# Interface chemistry of an antibody Fv designed against KhpA

The target was the RNA-binding protein KhpA from Bifidobacteriaceae, or possibly a single domain of it.

Target sequence: MLAQAVEHLIKNIVDFPDDVSVKSHENARGELIRVRVNPEDIGRVIGRNGRTANAVRTVIQAISDHKVRVDIMDVRK

The site centred on a loop linking a helix to a strand, together with a second loop nearby. The binder was an antibody Fv.

Starting design: VH: QVQLVQSGAEVKKPGASVKVSCKAFGYIFLKHGIHWVRQAPGQGLEWVGWISMNSDLTKYAQKFQGRVTMTRDTSISTAYMELSRLRSDDTAVYYCARGQILGDSWFIDVWGQGTMVTVSS VL: DIQMTQSPSSVSASVGDRVTIACRASQDIGKYLNWYQQRPGKAPQLLIYAASTLYSGVPSRFSGSGSGTDFTLTINSLQPEDFATYYCQQSDSWPETFGGGTKLEIK

The predicted pose of the binder on its target:
Amino acid sequence: MLAQAVEHLIKNIVDFPDDVSVKSHENARGELIRVRVNPEDIGRVIGRNGRTANAVRTVIQAISDHKVRVDIMDVRK
Amino acid sequence: QVQLVQSGAEVKKPGASVKVSCKAFGYIFLKHGIHWVRQAPGQGLEWVGWISMNSDLTKYAQKFQGRVTMTRDTSISTAYMELSRLRSDDTAVYYCARGQILGDSWFIDVWGQGTMVTVSS
Amino acid sequence: DIQMTQSPSSVSASVGDRVTIACRASQDIGKYLNWYQQRPGKAPQLLIYAASTLYSGVPSRFSGSGSGTDFTLTINSLQPEDFATYYCQQSDSWPETFGGGTKLEIK
Repeated sequence: MLAQAVEHLIKNIVDFPDDVSVKSHENARGELIRVRVNPEDIGRVIGRNGRTANAVRTVIQAISDHKVRVDIMDVRK
Repeated sequence: QVQLVQSGAEVKKPGASVKVSCKAFGYIFLKHGIHWVRQAPGQGLEWVGWISMNSDLTKYAQKFQGRVTMTRDTSISTAYMELSRLRSDDTAVYYCARGQILGDSWFIDVWGQGTMVTVSS
Repeated sequence: DIQMTQSPSSVSASVGDRVTIACRASQDIGKYLNWYQQRPGKAPQLLIYAASTLYSGVPSRFSGSGSGTDFTLTINSLQPEDFATYYCQQSDSWPETFGGGTKLEIK
């Protein structure tokens, strides 16, 4: 499952893997995977200029057989 | 060579069910979802639904909700469509077809040969 | 659901002619419009995806244009093998939907 793949990737990036929550939703245009992490990990997951988040999106899109978006919830905003 | 090979023609009575198989060759089965599309004699193409090969997602056209089930067996690279409570207007050729994603583009690139399902008394 | 309307439903033409086929979506589908050719007794085959991108192996006499709601398939210099039925299909949203088809017949 794509959500499990996202969860696995994120848990290996963060300092607080037990705080990772990944949920999948769908609508008419595809799948939306929402990622929540410990606020202390948000910077690590997004990365400089969003490079880490974009890398995660690229990997998940490459293995997907449908439209998928990965949304990393930045609760600090 | 990429190819989808479907099971043979079926003749059914109203009220029965039919299960059509679609075996994939020549590509990584898990990387591509499978569409099912039907065509009644002399009519146009009608989308029945789609099944993901690497997730739990399935999507059915509303008119088939509750009567269609799409499944897969990844160990033999085969997709299935089962249609229940058959009616005479379900008589059609049923195609499986490979979904493709290139960048943000989304389309069907390879079609099976079709399976004729005839529903008559 | 997104309705796809093709026009004309049929067209008669001669070898060498230029033919255009229209497809209209009931709502904005961006570029997510595909074209398929179906020869009599055969499965459909992909011609064009993303409104205007020619699929591998498809002759360059086929072209597509449009975005949003209005799309066109053009066949330049018709060949005998082009007499078939053509379908548009939107891939923007589930459920995906096909147009009613345009039958291209020899004059």

All structures were computed, and the binding outcomes were predicted from those modelled complexes rather than measured. Residues are numbered sequentially along each chain, with the binder's marked heavy or light and the target's left unmarked or named as such. A script made each mutant from the best design at that point, called the parent sequence.

In the starting model, heavy Gly33, Ser52, Met53 and Asn54 hydrogen-bonded to target Asp65, while heavy Trp50, Leu57, Ile101 and Trp106 lay against target His66. The light chain's CDR-L3 met the second loop, target Ala28 to Gly30.

## CDR-H2 and the Asp65 loop

Heavy p.Asp56Ser + p.Leu57Ile greatly reduced predicted binding. In the parent sequence, heavy Asp56 had only grazed target Met1, and heavy Leu57 had rested on target His66. The mutant could not be placed reliably, and these modest contacts did not explain so large a loss.

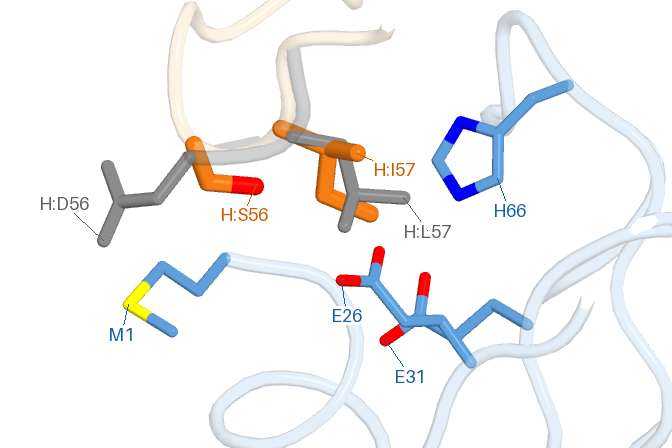
Heavy p.Asp56Ser + p.Leu57Ile overlaid on the parent pose near target Met1 and His66, with old side chains gray, new ones orange and target residues blue. In every panel, a dashed line is a polar contact in that particular model; the text goes by what most predictions agree on, which may be fewer bonds.

With heavy p.Met53Arg + p.Lys59His and light p.Asp92Tyr + p.Trp94Tyr, computed binding went down. The edits replaced the side chains behind the salt bridges from heavy Lys59 to target Glu26 and from light Asp92 to target Arg29. Lost charge pairing may have contributed, but no dependable pose was available to check this.

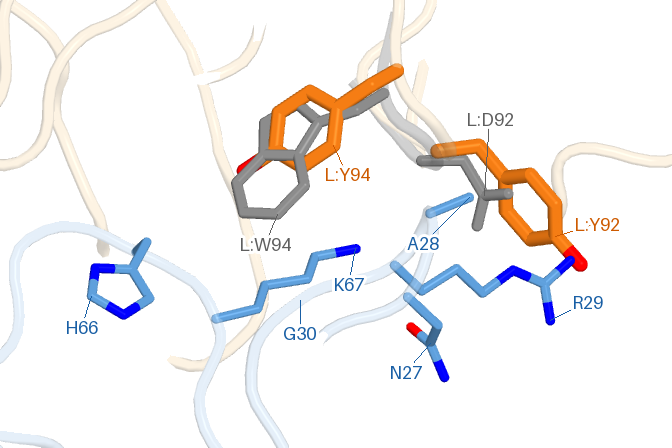
Light p.Asp92Tyr + p.Trp94Tyr overlaid on the parent pose beside target Ala28, Arg29 and Gly30.

The calculation disfavored heavy p.Asn54Gln + p.Asp56Gly + p.Trp106Phe + p.Phe107Leu. Heavy Asn54 had bonded to the backbone of target Ile63, and heavy Trp106 had covered target His66 and Lys67. The new arrangement was uncertain, so no single edit could be blamed.

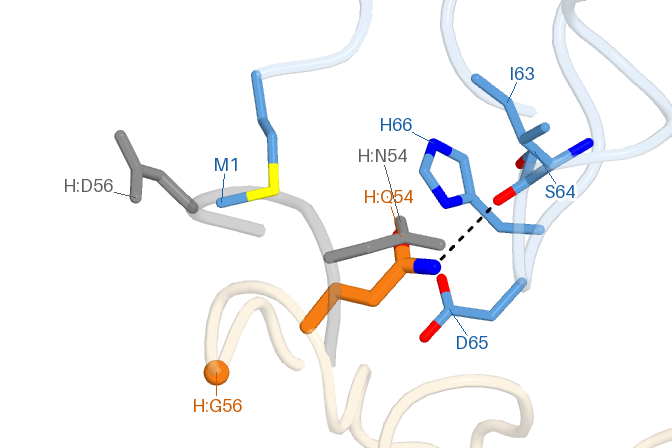
Heavy p.Asn54Gln + p.Asp56Gly near target Met1, Ile63 and Asp65.

Heavy p.Met53Thr + p.Asn54Glu was predicted to bind far more weakly. Both original residues had offered backbone hydrogen bonds to target Asp65. No clear pose emerged, but a glutamate so near that aspartate would plausibly be repelled. The starting design remained the parent sequence.

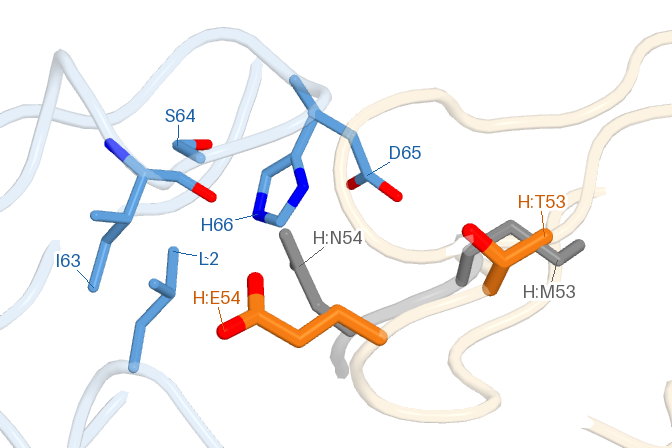
Heavy p.Met53Thr + p.Asn54Glu overlaid on the parent pose beside target Ile63 to His66.

## The heavy loops around Asp65, His66 and Lys67

Heavy p.Met53Ala + p.Gly99Phe improved predicted binding and became the parent sequence. Heavy Ala53 kept the backbone bond to target Asp65, which evidently did not require methionine. Heavy Gly99 had made no lasting contact, whereas phenylalanine lay against target Asp65 and His66. Heavy Trp106 also reached target Arg69, although heavy Trp50 and Asn54 gave up contacts with Asp65. An aromatic ring filling vacant space was the likeliest explanation, though the edits were not tested separately.

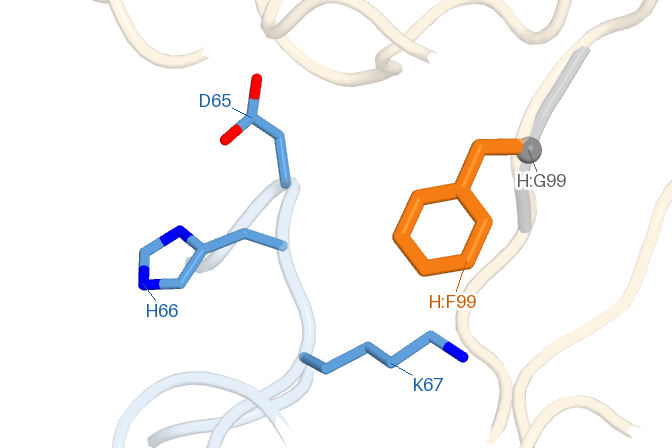
Heavy p.Gly99Phe beside target Asp65, His66 and Lys67, with the earlier binder overlaid on the mutant's pose.

With heavy p.Gly33Ser + p.Asn54Gln + p.Asp104Gly, the modelled interaction got stronger, and all three edits were carried forward. Heavy Gly33 and Asn54 had by then only brushed target Asp65. Both replacements packed against it and hydrogen-bonded to it, and the longer glutamine side chain also reached the backbone of target Ile63. Heavy position 104 lost its backbone bond to target Gln61, while heavy Ile101 shifted from target Asp65 and His66 to Ser64. A renewed polar grip on the loop probably outweighed the losses. Glutamine had earlier appeared in a disfavored mutant, so its value may depend on its surroundings.

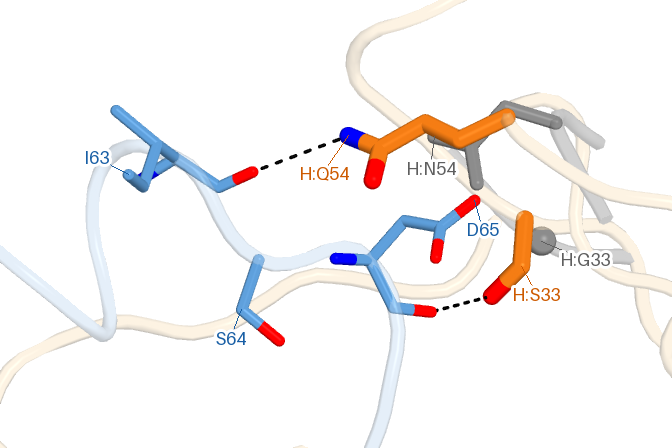
Heavy p.Gly33Ser + p.Asn54Gln with target Ile63, Ser64 and Asp65.

Heavy p.Gln54Met + p.Phe99Trp + p.Ile101Leu with light p.Asp92Asn sent computed binding sharply down. Methionine lacked the amide that had bonded to target Ile63, and asparagine lacked the charge with which light Asp92 had bridged target Arg29 and Arg69. Either loss could have mattered, as could a larger ring beside target His66, but the complex was too uncertain to tell.

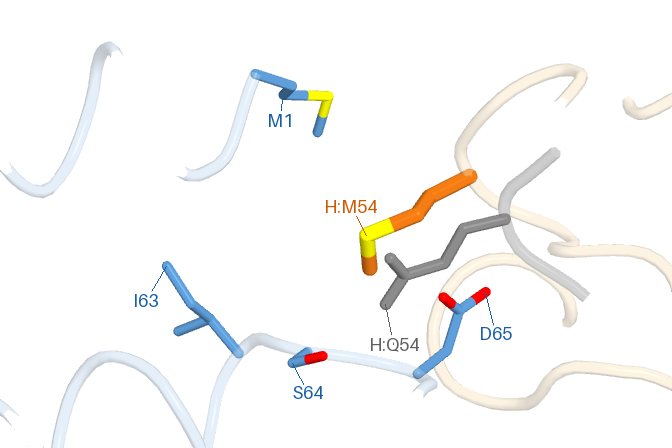
Heavy p.Gln54Met near target Ile63, Ser64 and Asp65.

## CDR-H3 and the light chain, from Gln61 to Arg69

Heavy p.Ser33Gly + p.Leu57Ser + p.Trp106Phe with light p.Glu96Asp was predicted to bind more tightly and became the parent sequence. The restored heavy Gly33 bonded to target Asp65 backbone to backbone. Heavy Phe106 gave up target Val68 but stayed against Lys67 and Arg69, and light Tyr32 gained a hydrogen bond to Arg69, perhaps because the smaller ring left room. Light Asp96 preserved the salt bridge to target Lys67 with a shorter side chain. Heavy position 57 had no consistent contact before or after.

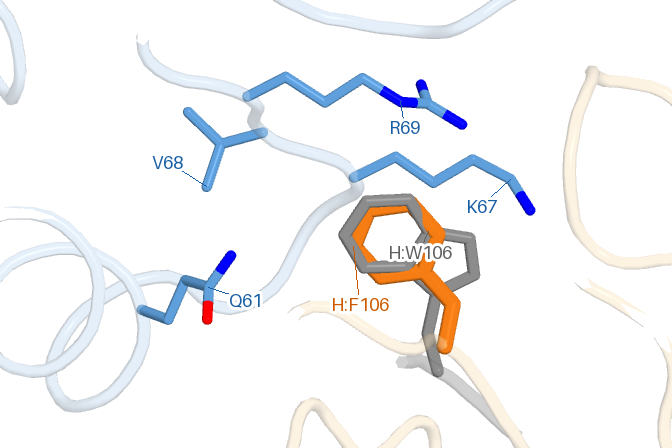
Heavy p.Trp106Phe beside target Lys67, Val68 and Arg69.

For heavy p.His32Lys + p.Gly104His with light p.Ser91Tyr, predicted binding was greatly reduced. Heavy Gly104 and light Ser91 had bonded through their backbones to target Gln61 and Lys67, respectively. Rings at these positions might have obstructed such close approach, although the mutant's placement was unresolved.

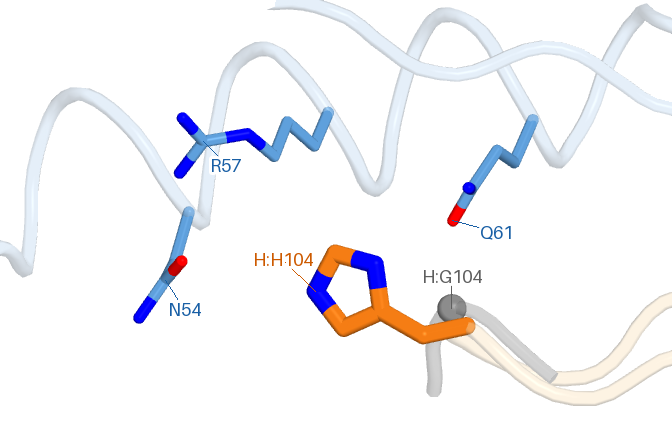
Heavy p.Gly104His near target Asn54, Arg57 and Gln61.

Heavy p.Leu30Asn + p.Ser52Asp + p.Phe106Gly with light p.Ser91Ala made the modelled interaction much weaker. Heavy Ser52, a hydrogen-bond partner of target Asp65, became a like-charged acid, and the ring covering target Lys67 and Arg69 was removed. Without a trustworthy pose, repulsion and lost packing remained inferences.

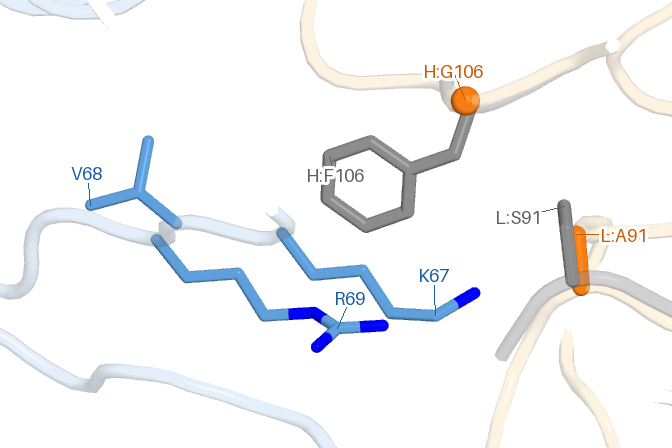
Heavy p.Phe106Gly and light p.Ser91Ala overlaid on the parent pose beside target Lys67, Val68 and Arg69.

With heavy p.Gly104Asp + p.Phe106Trp and light p.Tyr55His, computed binding went down. Tryptophan still covered target Lys67 and Arg69, but the bond from light Tyr32 to Arg69 disappeared, consistent with phenylalanine fitting better. Heavy Asp104 merely skimmed target Gln61, and heavy Gly33 lost its bond to target Asp65. Light position 55 made no steady contact in either form.

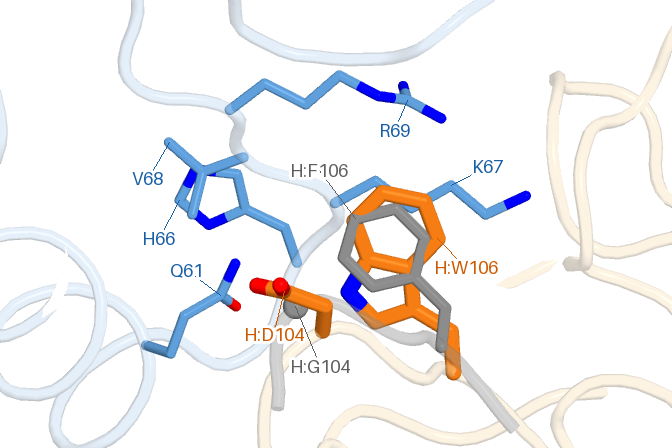
Heavy p.Gly104Asp + p.Phe106Trp with target Gln61, Lys67 and Arg69.

Heavy p.Gln54Tyr + p.Ile101Asn + p.Phe106Pro with light p.Ser93Trp was strongly disfavored by the calculation. Heavy Tyr54 kept the backbone bond to target Asp65 but lost the link to Ile63. Heavy Asn101 only brushed target Gln61 and Ser64, where isoleucine had packed, and both heavy Pro106 and light Tyr32 lost touch with target Arg69. Light Trp93 met the same residues as serine had, apparently offering little in compensation.

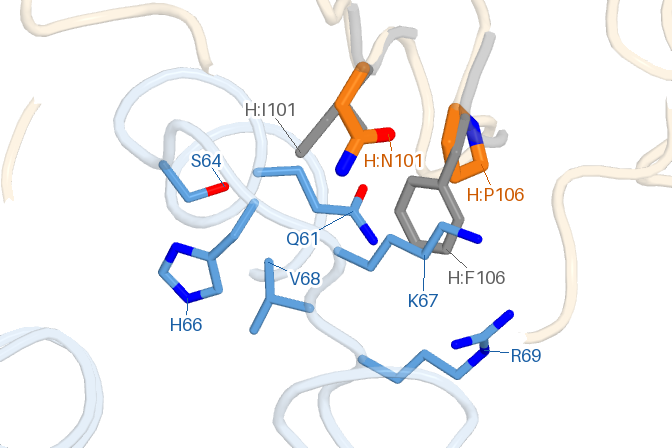
Heavy p.Ile101Asn + p.Phe106Pro near target Gln61, Ser64, Lys67 and Arg69.

Heavy p.Gly104Leu with light p.Ser91Asp reduced predicted binding. Leucine reached target Arg57, but the backbone bond to Gln61 was lost, as was the packing of heavy Phe106 on target Arg69. Light Asp91 kept its backbone bond to target Lys67 without adding a salt bridge. The new peripheral contact seemed a poor exchange.

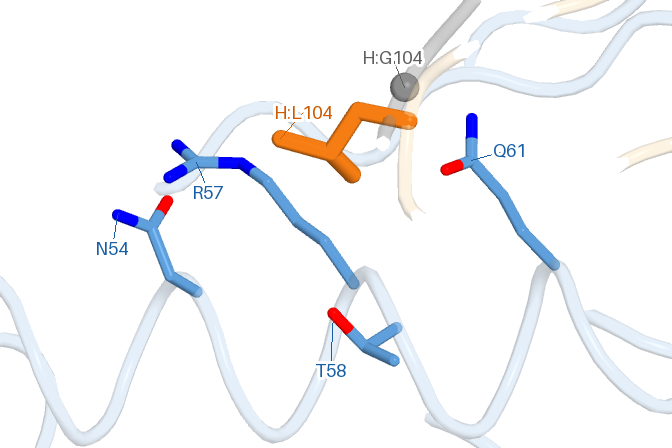
Heavy p.Gly104Leu beside target Arg57, Thr58 and Gln61.

## The centre of the interface and its light-chain flank

Heavy p.Gly33Tyr + p.Ala53Tyr + p.Gln54Leu was predicted to bind far more weakly. All three parent residues had bonded to target Asp65 through their backbones. No reliable complex was obtained, but the tyrosines may have crowded this pocket, and leucine could not replace the glutamine amide.

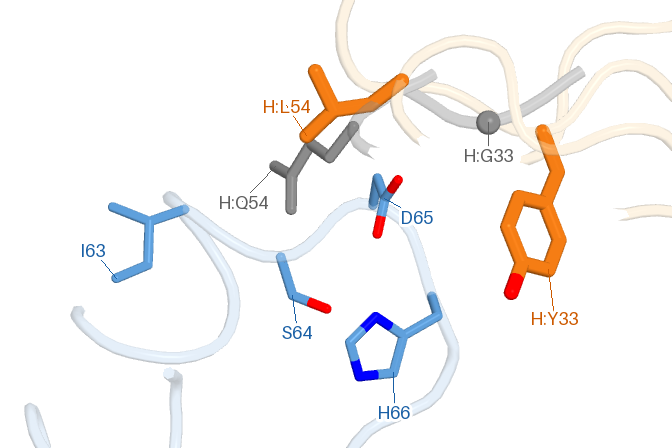
Heavy p.Gly33Tyr + p.Gln54Leu around target Ile63 to His66.

With heavy p.Phe99Tyr + p.Gly104Ile and light p.Ser93Asn, the modelled interaction got much weaker. Heavy Tyr99 gained a hydrogen bond to target Lys67 but no longer lay against Asp65 or His66. The backbone bonds from heavy positions 33 and 104 also vanished, and light Asn93 lost contact with target Arg29. A new hydrogen bond apparently could not offset poorer seating of the central loop.

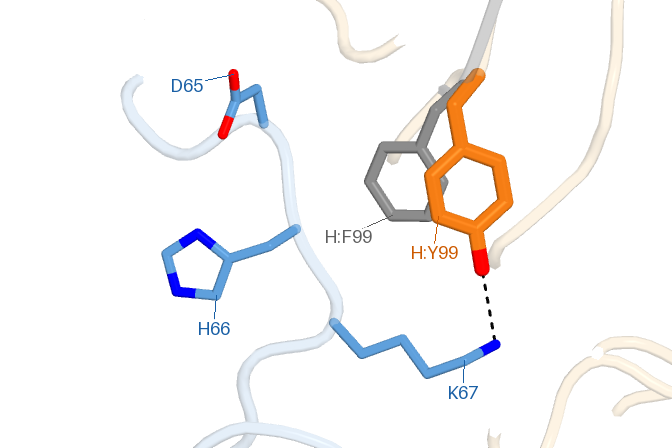
Heavy p.Phe99Tyr with target Asp65, His66 and Lys67.

Heavy p.Phe99Leu + p.Ile101Thr with light p.Asp92Glu + p.Ser93Thr lowered computed binding steeply. The heavy edits shrank side chains that had covered target Gln61 and Ser64 to Lys67, while light Glu92 lengthened the acid between target Arg29 and Arg69. The pose was indeterminate, leaving lost packing and altered salt-bridge geometry as possible causes.

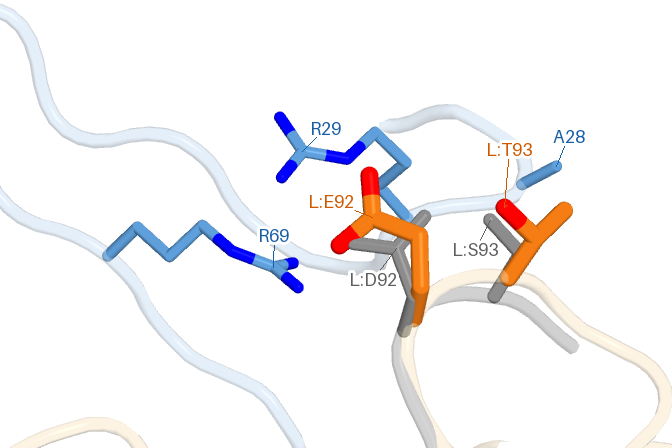
Light p.Asp92Glu + p.Ser93Thr overlaid on the parent pose near target Ala28, Arg29 and Arg69.

For heavy p.Gln54Asn + p.Phe99Tyr + p.Ile101Thr with light p.Asp96Thr, predicted binding was greatly reduced. Threonine could not keep the salt bridge from light Asp96 to target Lys67, and the heavy edits all altered residues holding the central loop. No convincing pose distinguished their effects.

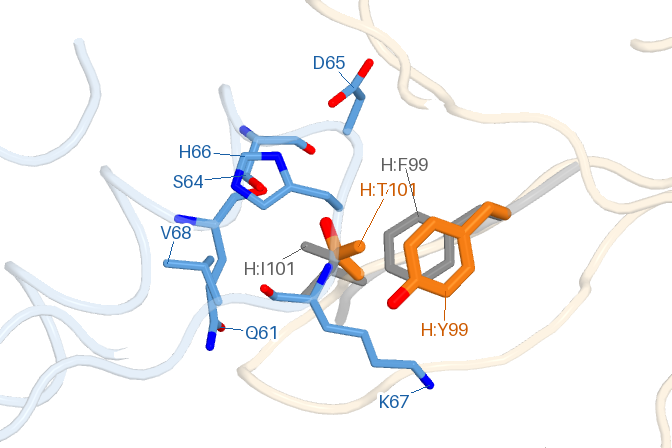
Heavy p.Phe99Tyr + p.Ile101Thr overlaid on the parent pose beside target Gln61 and Ser64 to Val68.

Heavy p.Gly33Lys + p.Gly103Ala + p.Phe106Tyr with light p.Tyr32Trp was heavily disfavored by the calculation. Lysine may have been too large where heavy Gly33 had approached target Asp65, despite its complementary charge. Light Trp32 also lacked the tyrosine hydroxyl available to target Arg69. Both explanations were tentative, as the mutant's position was poorly defined.

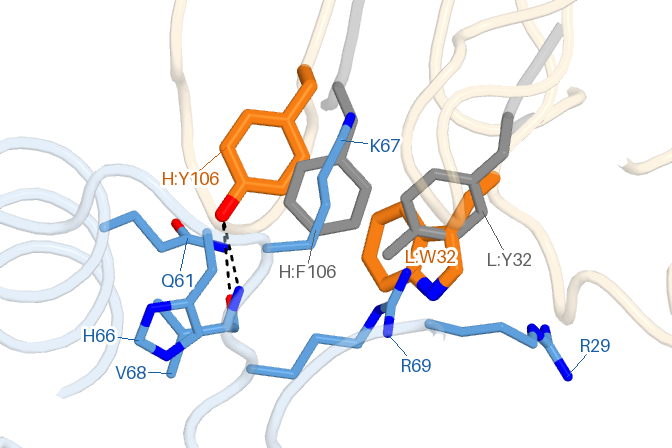
Heavy p.Phe106Tyr and light p.Tyr32Trp near target Arg29, Lys67 and Arg69.

## The interface as a whole

The best design carried heavy p.Met53Ala + p.Asn54Gln + p.Leu57Ser + p.Gly99Phe + p.Asp104Gly + p.Trp106Phe and light p.Glu96Asp. Its interface was modelled with confidence, and it was predicted to bind far more tightly than the starting design.

Final design: VH: QVQLVQSGAEVKKPGASVKVSCKAFGYIFLKHGIHWVRQAPGQGLEWVGWISAQSDSTKYAQKFQGRVTMTRDTSISTAYMELSRLRSDDTAVYYCARFQILGGSFFIDVWGQGTMVTVSS VL: DIQMTQSPSSVSASVGDRVTIACRASQDIGKYLNWYQQRPGKAPQLLIYAASTLYSGVPSRFSGSGSGTDFTLTINSLQPEDFATYYCQQSDSWPDTFGGGTKLEIK

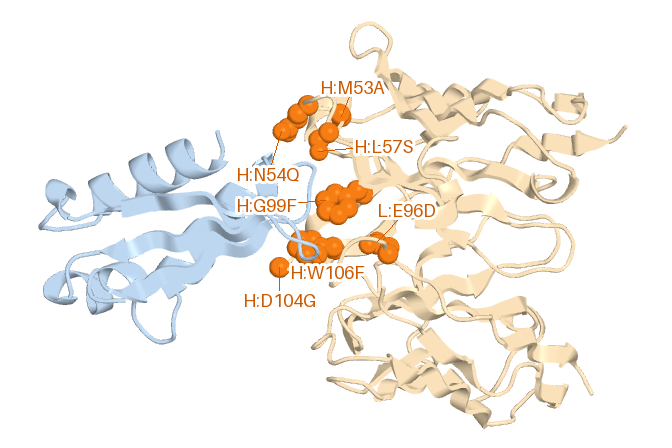
The final complex, with the target pale blue, the binder pale orange and side chains that differ from the start as orange spheres.

Because every mutant combined edits, preferences at single positions remained inferences. The predictions favored a close polar pocket for target Asp65, formed by small residues at heavy 33 and 53, serine at heavy 52, and a glutamine at heavy 54 that also reached target Ile63. Beside it they favored hydrophobic cover: heavy Trp50 on target His66, phenylalanine at heavy 99 across target Asp65 to Lys67, isoleucine at heavy 101 against target Gln61 and Ser64, and phenylalanine at heavy 106 over target Lys67 and Arg69. Glycine suited heavy 104.

On the light chain, the favored design met target Arg29, Arg69 and Lys67 with aspartates at positions 92 and 96, supported by light Tyr32 and by backbone bonds from light Ser91 and Trp94. The predictions disfavored mutants that put acids beside target Asp65, added bulky side chains at heavy 33 or 104, replaced the phenylalanine at heavy 99 or 106, or neutralized the light-chain acids.